The starting design was a 78-residue minibinder of three helices, set against the bacterial flagellar protein FlgN. All structures and binding effects described here were computed, and none was measured.

Target: MENFTPGIEDMLDEKLSLYRKLNVLLKEEREFIVNIDVPSLWKSSEKKKEITKKIQKLREKILYHIEDRFGTNDMDIRSFSISYLIRTIPVPKELKIKFAKIKLAIANEKDELAQVAIDNKKYVTQYLMVIDDIMSVAVDNSKQAQYDLSGTLPGTKSTNCLIHAKV

Starting design: MSIRERFLRVFRRNPEAKEEFIDKYKLLRAALKELEEAASDSSDDSDDAAGLVMYFYWIALAIFFWNQFFKLIFSDDD

This is the structural model for those sequences.
């Protein structure tokens, strides 16, 4: 029974710290994306992978700690979320409030992480769209559709503008 | 000159570079699709960040390819 609740609180605090490190890395990564700094991007990706492995190991440690105190009494606790297990274990209300606060902070970091990732993806998607546009022309070499579409001017060719400029 | 025009000029001058880039582009899109599928298949609970790792590599791979693409046009200008 000793060290059960401090152990879980410490592991949840470590998990929160790891998510905060991920957020810092993703915010720094935006600069690498804008500057097309590939070496820094790869290095940052390896750091994020290591942090994610630590988060996954923390899940196993938390599950082991809970299992050690409550056993496997007809329950496969590995199939449950940590949030569910923390709410259901028989600990004092004050400790449940502490755990809930840390879990809320983790959830907020995960929400921010998702938002920063979406923003970073927008920059990358713009780069991919340029490549996609160029490749669509290169792949369609056998098409004669480069000539013009059926009367809508795409902003090319001036000699056919009379038909297209009727808009 | 626009970036599109620079790429198309390079591809006209060097059909072998064009074919190589088309092959690499197809490989890139396949790899990005696999990463997106792996990320969406992952559970988004508090203890599973594997989907985030796939998303992180999606970003890095796309930027790496973009940089290789830009190097093609700038080396041709040298």
């Amino acid at each position: 029974m000793e060290n059960f609740t401090p152990g879980i609180e410490d592991m949840l605090d470590e998990k929160l710290s790891l998510y905060r490190k991920l957020n810092v890395l993703l915010k720094e990564e935006r600069e690498f994306i804008v500057n097309i700094d590939v070496p820094s991007l790869w290095k940052s990706s390896e750091k994020k992978k290591e942090i994610t492995k630590k988060i996954q190991k923390l899940r196993e440690k938390i599950l082991y700690h809970i299992e050690d105190r409550f056993g496997t009494n007809d329950m496969d606790i590995r199939s449950f979320s940590i949030s569910y297990l923390i709410r259901t274990i028989p600990v004092p209300k004050e400790l449940k409030i502490k755990f809930a606060k840390i879990k809320l902070a983790i959830a907020n970091e995960k929400d921010e992480l998702a938002q920063v990732a979406i923003d970073n993806k927008k920059y990358v998607t713009q780069y991919l769209m340029v490549i996609d546009d160029i490749m669509s022309v290169a792949v369609d070499n056998s098409k004669q559709a480069q000539y013009d579409l059926s009367g809508t001017l795409p902003g090319t060719k001036s000699t056919n503008c009379l038909i297209h400029a009727k808009v | 000159m626009s970036i599109r025009e620079r790429f198309l000029r390079v591809f006209r001058r060097n059909p072998e570079a064009k074919e190589e880039f088309i092959d690499k582009y197809k490989l890139l899109r396949a790899a990005l699709k696999e990463l997106e599928e792996a990320a969406s298949d992952s559970s988004d609970d508090s203890d599973d960040a594997a989907g985030l790792v796939m998303y992180f590599y999606w970003i890095a791979l796309a930027i790496f390819f973009w940089n290789q693409f830009f190097k093609l046009i700038f080396s041709d200008d040298d």

The binder's third helix supplied most of the interface, lying across target residues such as Ile36, Leu41, Trp42 and Val124. Its first two helices covered the target's stretch around Leu128 to Ala138, and salt bridges accompanied this largely hydrophobic contact. Each step altered the best design so far, called the template.

The first step was p.Ala60Tyr, in the third helix, where alanine touched only target Trp42. The prediction was that it strengthened binding greatly. The tyrosine reached target Val38 and Leu41 as well, probably covering hydrophobic surface that a methyl group could not. This variant became the template.

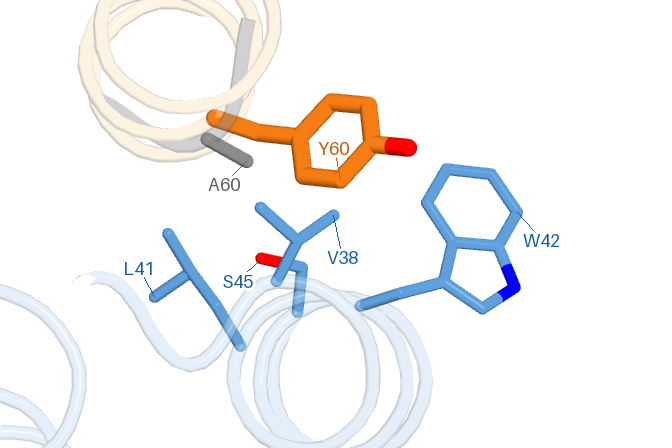
The p.Ala60Tyr change beside target Val38, Leu41, Trp42 and Ser45, with the old side chain gray, the new one orange and target residues blue. Dashes in these pictures mark polar contacts in a single prediction; the text goes by what most predictions agree on, which may be fewer bonds.

Next came p.Ile3Leu, at a first-helix position with no lasting target contact. The modelled interaction was essentially unaffected. Leucine only grazed target Val130, so the exchange of isomers apparently offered little, and the template stayed.

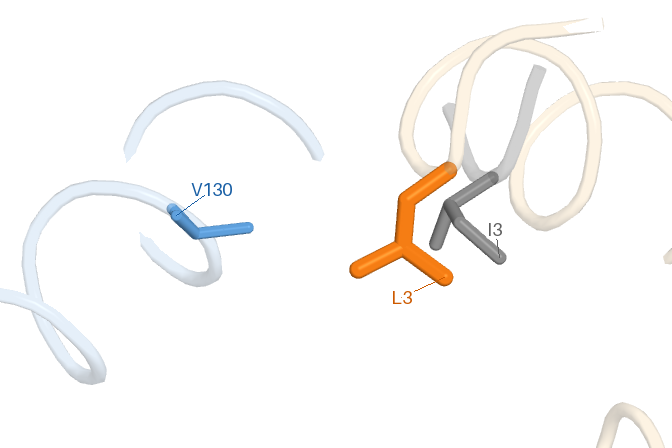
The p.Ile3Leu change near target Val130.

In p.Ala49Val + p.Tyr55His, both in the third helix, the alanine had touched target Gln56, while the tyrosine had rested on target Ala117 and hydrogen-bonded to its backbone. Afterwards, the binder was predicted to bind about as before. Valine added target Thr52 and Ile55, and histidine stayed against Ala117 without the hydrogen bond. A gain may have offset a loss, or neither mattered much. The pair was not kept.

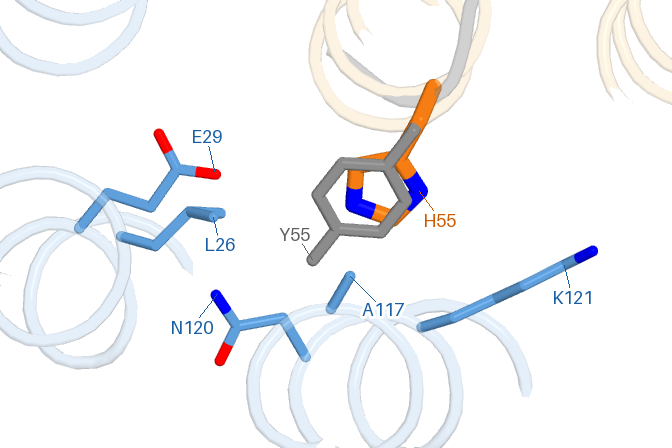
The p.Tyr55His change among target Leu26, Glu29, Ala117, Asn120 and Lys121.

The change p.Ile63Trp replaced a third-helix residue nestled among target Ile36, Leu41, Val124 and Tyr127. With it, the computed association seemed to deteriorate. Tryptophan met target Ile36, Val38 and Leu41 but lost Val124 and Tyr127, suggesting that the bulky ring could not bridge both sides of the site.

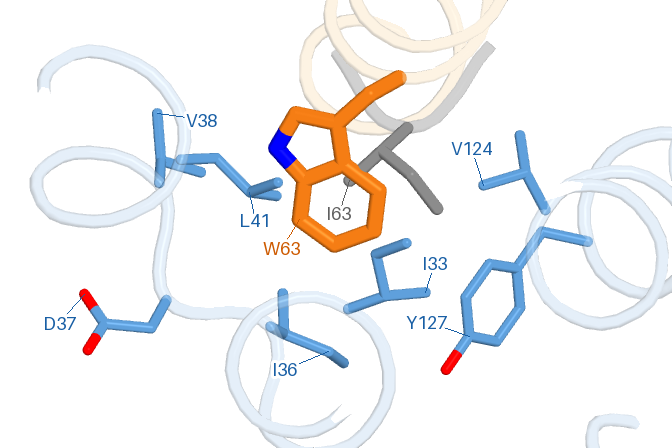
The p.Ile63Trp change with target Ile36, Val38, Leu41, Val124 and Tyr127.

In the second helix, p.Glu19Lys + p.Leu32Met altered a glutamate without a steady target partner and a leucine lying against target Leu128. The pair was predicted to weaken binding. Lysine found no partner either, and methionine still met Leu128, so these contacts do not explain the result.

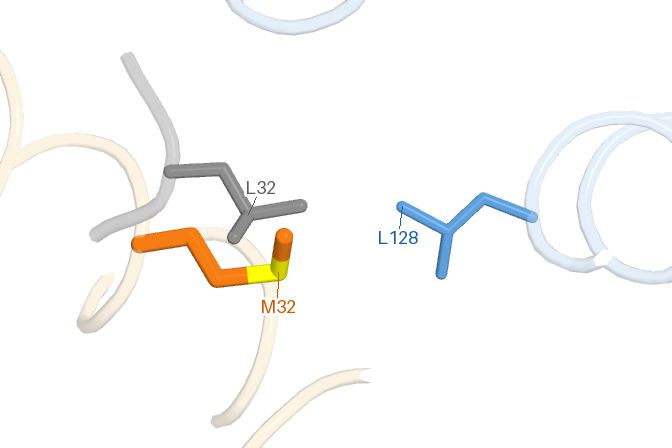
The p.Leu32Met change beside target Leu128.

Before p.Lys18Thr + p.Trp66Ala, the second-helix lysine touched target Ala138, and the third-helix tryptophan covered target Ile36, Tyr127, Val130 and Ile131. The predicted interaction benefited, and the variant became the template. Yet threonine made no steady contact, and alanine only brushed target Ile36 and Ile131. The first helix's contacts shifted, with binder Ile3 and Phe7 gaining as Leu8 and Phe11 lost. Removing bulk may have let the helices settle differently, though neither change can be credited alone.

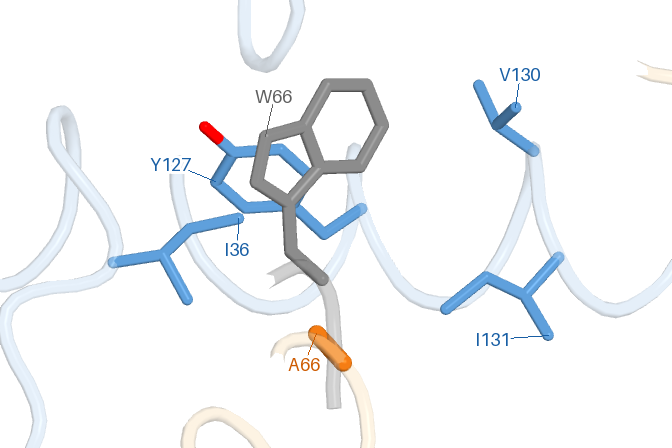
The p.Trp66Ala change with target Ile36, Tyr127, Val130 and Ile131.

Nearby, p.Phe65Leu + p.Asn67Ala replaced a phenylalanine against target Ile131 and Met135 and an asparagine against target Ile36 and Val38. After this step, the binder was expected to bind tighter, and both changes entered the template. Leucine just reached target Leu128, and alanine lightly touched the asparagine's former partners. Taking a polar amide off hydrophobic surface could have helped, but these thinner contacts give no clear explanation, and the changes were not tested separately.

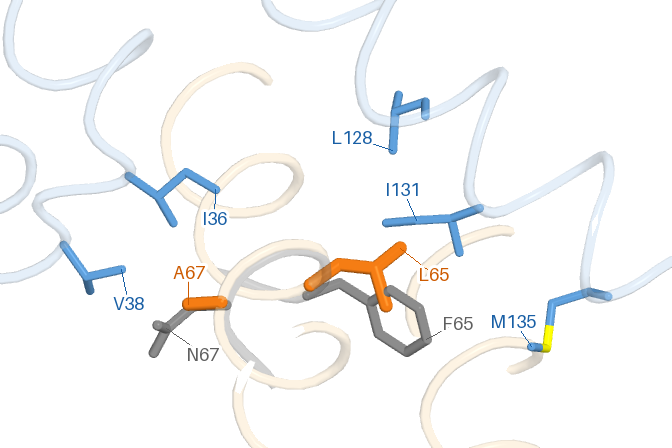
The p.Phe65Leu + p.Asn67Ala changes with target Ile36, Val38, Leu128, Ile131 and Met135.

Then p.Ile59Ser replaced a third-helix side chain lodged against target Ile33, Leu41 and Val124. The modelled association appeared to worsen. Serine retained only a faint contact with Leu41, and was probably too small and polar to fill this hydrophobic hollow.

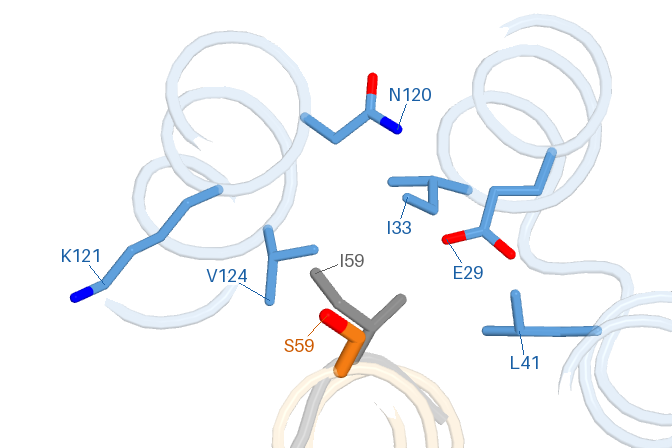
The p.Ile59Ser change amid target residues including Ile33, Leu41 and Val124.

The step p.Phe56Asp + p.Ser75Tyr involved a third-helix ring lying along target Lys48 and a tail serine clear of the target. The calculation pointed to weaker binding. Aspartate formed a salt bridge with Lys48 and a hydrogen bond to target Ser45, but sat near the negative charge of target Glu29. The tyrosine made no lasting contact, so suspicion fell on the aspartate.

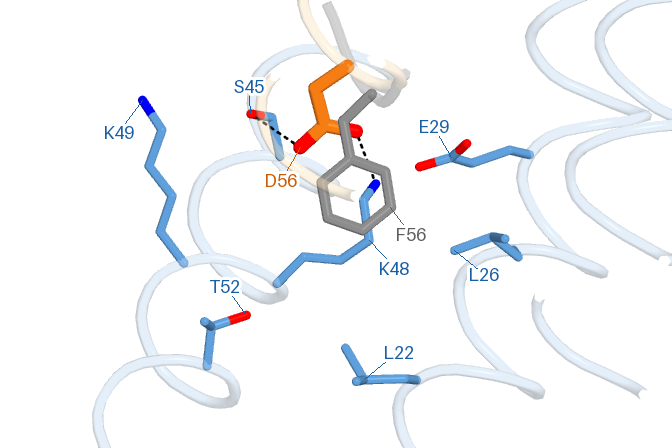
The p.Phe56Asp change with target residues including Glu29, Ser45 and Lys48.

The following step made p.Phe56Asp alone, again removing the ring from target Lys48. The predicted interaction suffered, so this change was sufficient for a loss. The same polar contacts formed, and binder Asp47 lost its links to target Lys15, Tyr19 and Lys110. A new salt bridge apparently could not repay the lost packing, the repulsion from target Glu29 and the rearranged loop contacts.

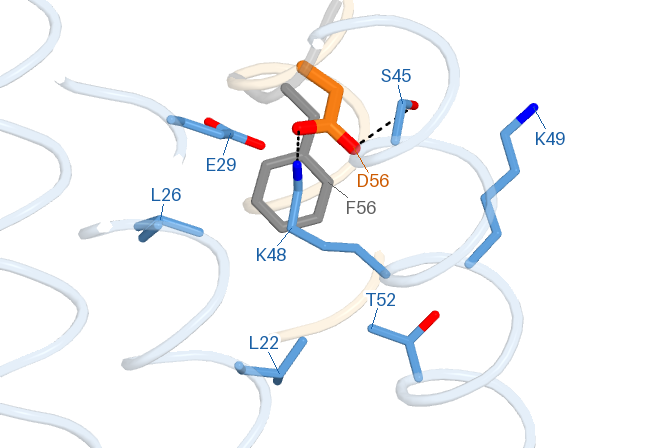
The lone p.Phe56Asp change among target Leu22, Leu26, Glu29, Ser45 and Lys48.

With p.Leu32Gln + p.Tyr60Lys, the binder exchanged the leucine on target Leu128 and the tyrosine on target Val38, Leu41 and Trp42. It was then predicted to bind more loosely. Glutamine scarcely reached Leu128, while lysine lay against target Trp42 and Ser45, close to the positive target Lys49. Both changes gave up hydrophobic contact, so either could have been responsible.

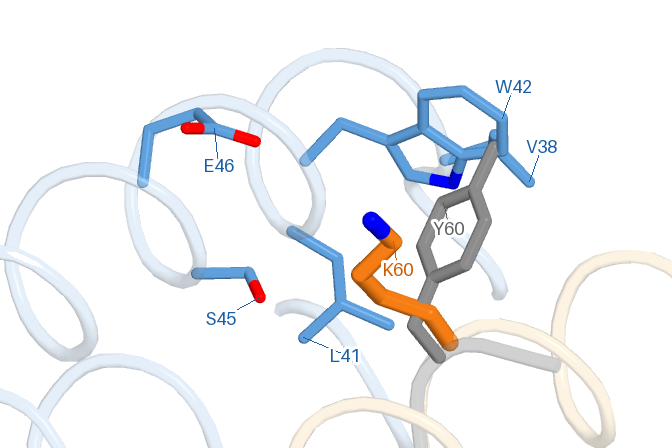
The p.Tyr60Lys change with target Val38, Leu41, Trp42, Ser45 and Glu46.

In p.Pro15Lys + p.Phe56Arg, the second-helix proline had no steady contact, and the phenylalanine rested on target Lys48. With this pair, the computed association seemed to deteriorate. The new lysine skimmed target Ser142. Arginine hydrogen-bonded to target Ser45 and lay along target Lys48 and Lys49, while binder Asp47 again lost its partners. Although arginine was not tested alone, position 56 appeared to prefer a neutral ring to either charge.

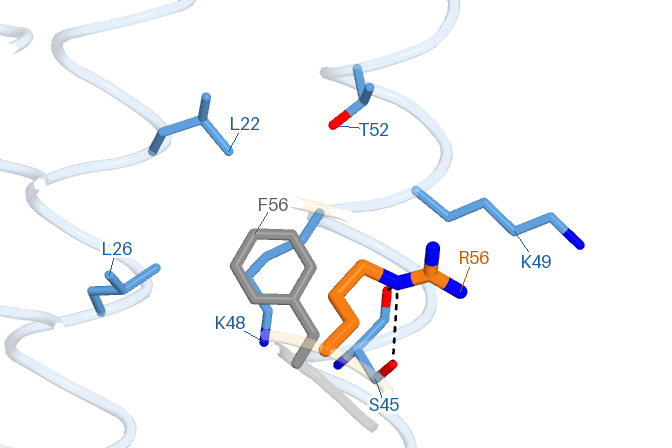
The p.Phe56Arg change with target residues including Ser45, Lys48 and Lys49.

The pair p.Leu32Phe + p.Ala49Leu enlarged the residues touching target Leu128 and Gln56, respectively. The prediction was that it weakened binding. Phenylalanine stayed on Leu128, and the new leucine met target Thr52 and Ile55, while binder Leu52 lost contact with Thr52. Crowding at either site is plausible, since extra hydrophobic bulk needs room.

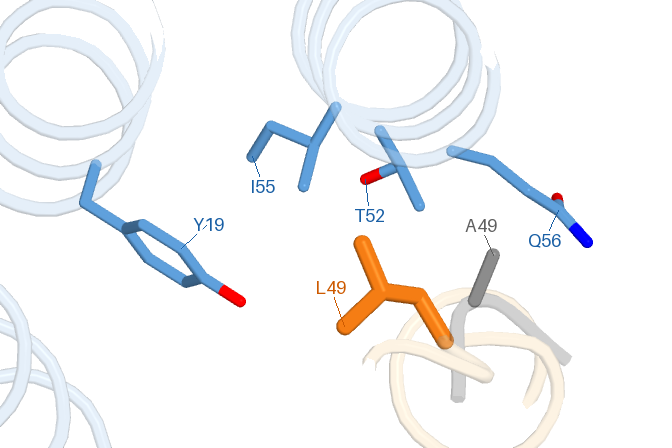
The p.Ala49Leu change near target Tyr19, Thr52, Ile55 and Gln56.

Next, p.Glu36Gly + p.Ile63Pro replaced a second-helix glutamate paired with target Lys121 and the isoleucine among target Ile33, Ile36, Leu41, Val124 and Tyr127. The modelled interaction suffered severely, and the binder shifted on the target. Glycine offered Lys121 a backbone hydrogen bond in place of the salt bridge, and proline kept only Leu41 and Val124. Both residues tend to destabilize helices, which probably compounded the lost contacts.

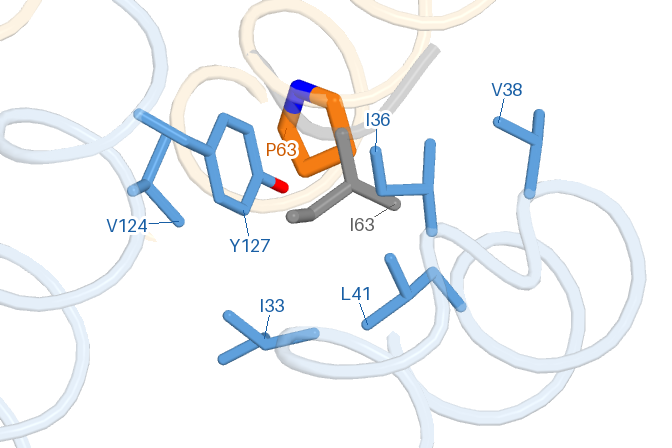
The p.Ile63Pro change among target Ile33, Ile36, Val38, Leu41, Val124 and Tyr127.

The step p.Tyr57Val + p.Phe69Tyr concerned two third-helix rings. The tyrosine had lain against target Trp42 and Lys49, hydrogen-bonding to the latter, and the phenylalanine against target Ile131, Ile134 and Met135. Afterwards, the binder was expected to bind far more loosely. Valine hardly reached Lys49, and the new tyrosine lost Ile134. Uncovering Trp42 may have been costly, as may bringing a hydroxyl to a hydrophobic patch.

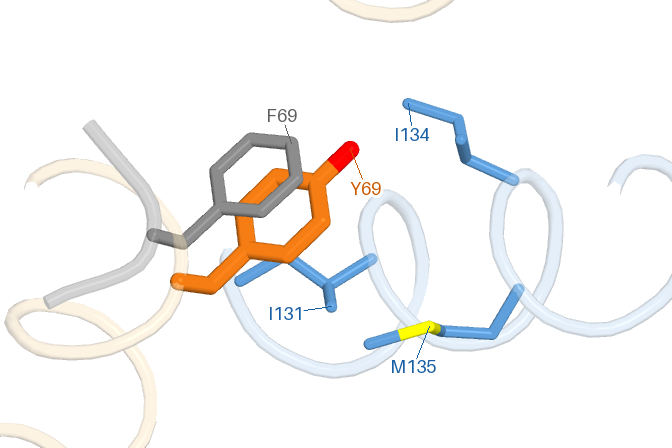
The p.Phe69Tyr change beside target Ile131, Ile134 and Met135.

On its own, p.Leu32Gln revisited the leucine against target Leu128. With it, the predicted association declined. Glutamine left Leu128 and merely brushed target Lys121. Since the methionine and phenylalanine variants also fared worse, albeit with companion changes, leucine's shape may have mattered along with its hydrophobicity.

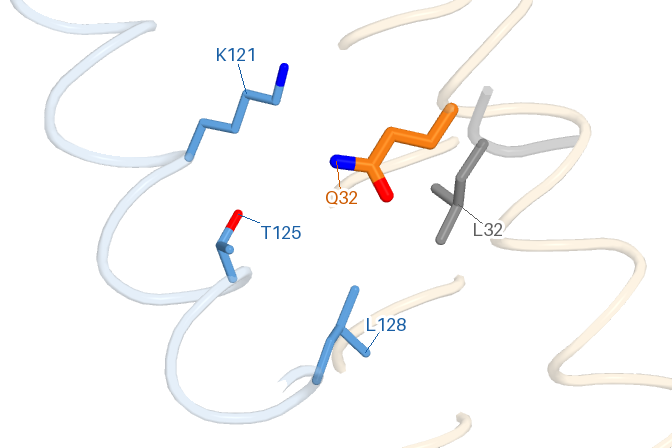
The p.Leu32Gln change near target Lys121, Thr125 and Leu128, with the old binder laid onto the new pose.

One helical turn away, p.Arg29Leu replaced an arginine that leaned on target Leu128 and formed a salt bridge with target Asp132. It was predicted to weaken binding. Leucine preserved the Leu128 contact, but the salt bridge vanished, as did the hydrogen bond from binder Tyr25 to Asp132. That aspartate probably needed its polar partners.

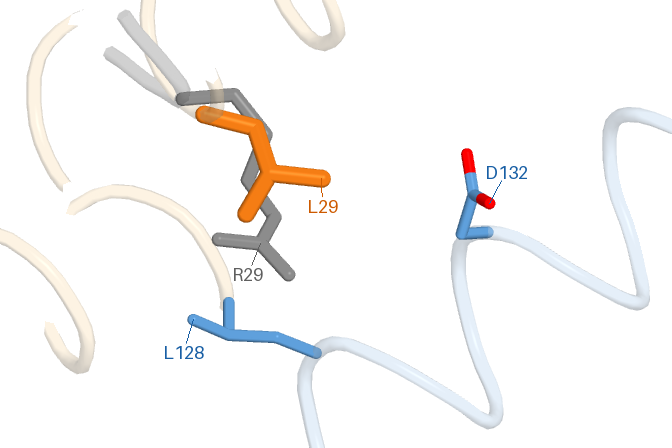
The p.Arg29Leu change with target Leu128 and Asp132.

The best design was therefore the template left by the seventh step, carrying p.Lys18Thr + p.Ala60Tyr + p.Phe65Leu + p.Trp66Ala + p.Asn67Ala. Its predicted binding was far better than that of the start, and its interface was modelled with confidence.

Final design: MSIRERFLRVFRRNPEATEEFIDKYKLLRAALKELEEAASDSSDDSDDAAGLVMYFYWIYLAIFLAAQFFKLIFSDDD

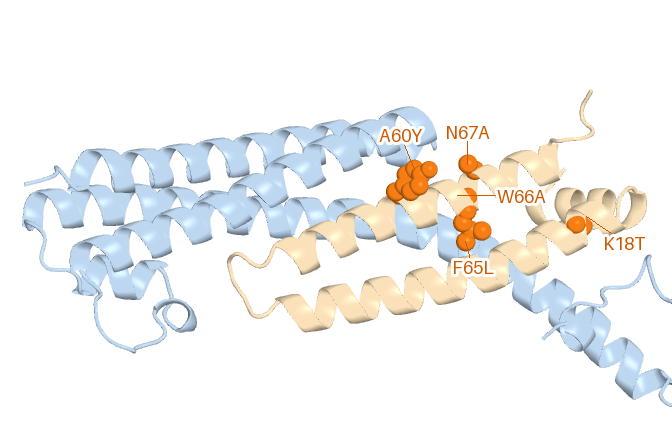
The final complex, with the target pale blue, the binder pale orange and side chains that differ from the start as orange spheres.

Against FlgN, the predictions favored a helix with closely fitted hydrophobic side chains. That meant tyrosine at binder position 60 over target Val38, Leu41 and Trp42, isoleucines at 59 and 63 between target Leu41 and Val124, and phenylalanine at 56. Binder Tyr57 and Phe69 were worth retaining, though tested only together. On the second helix, the predictions favored Leu32 against target Leu128 and Arg29 paired with target Asp132. Smaller residues at binder positions 18, 65, 66 and 67 were favored in the pairs tried, so more contact was not always better. The changes to avoid were polar or charged residues at the hydrophobic positions, excess bulk at 63, removal of the charge at 29, and the combination of glycine and proline within the interface helices.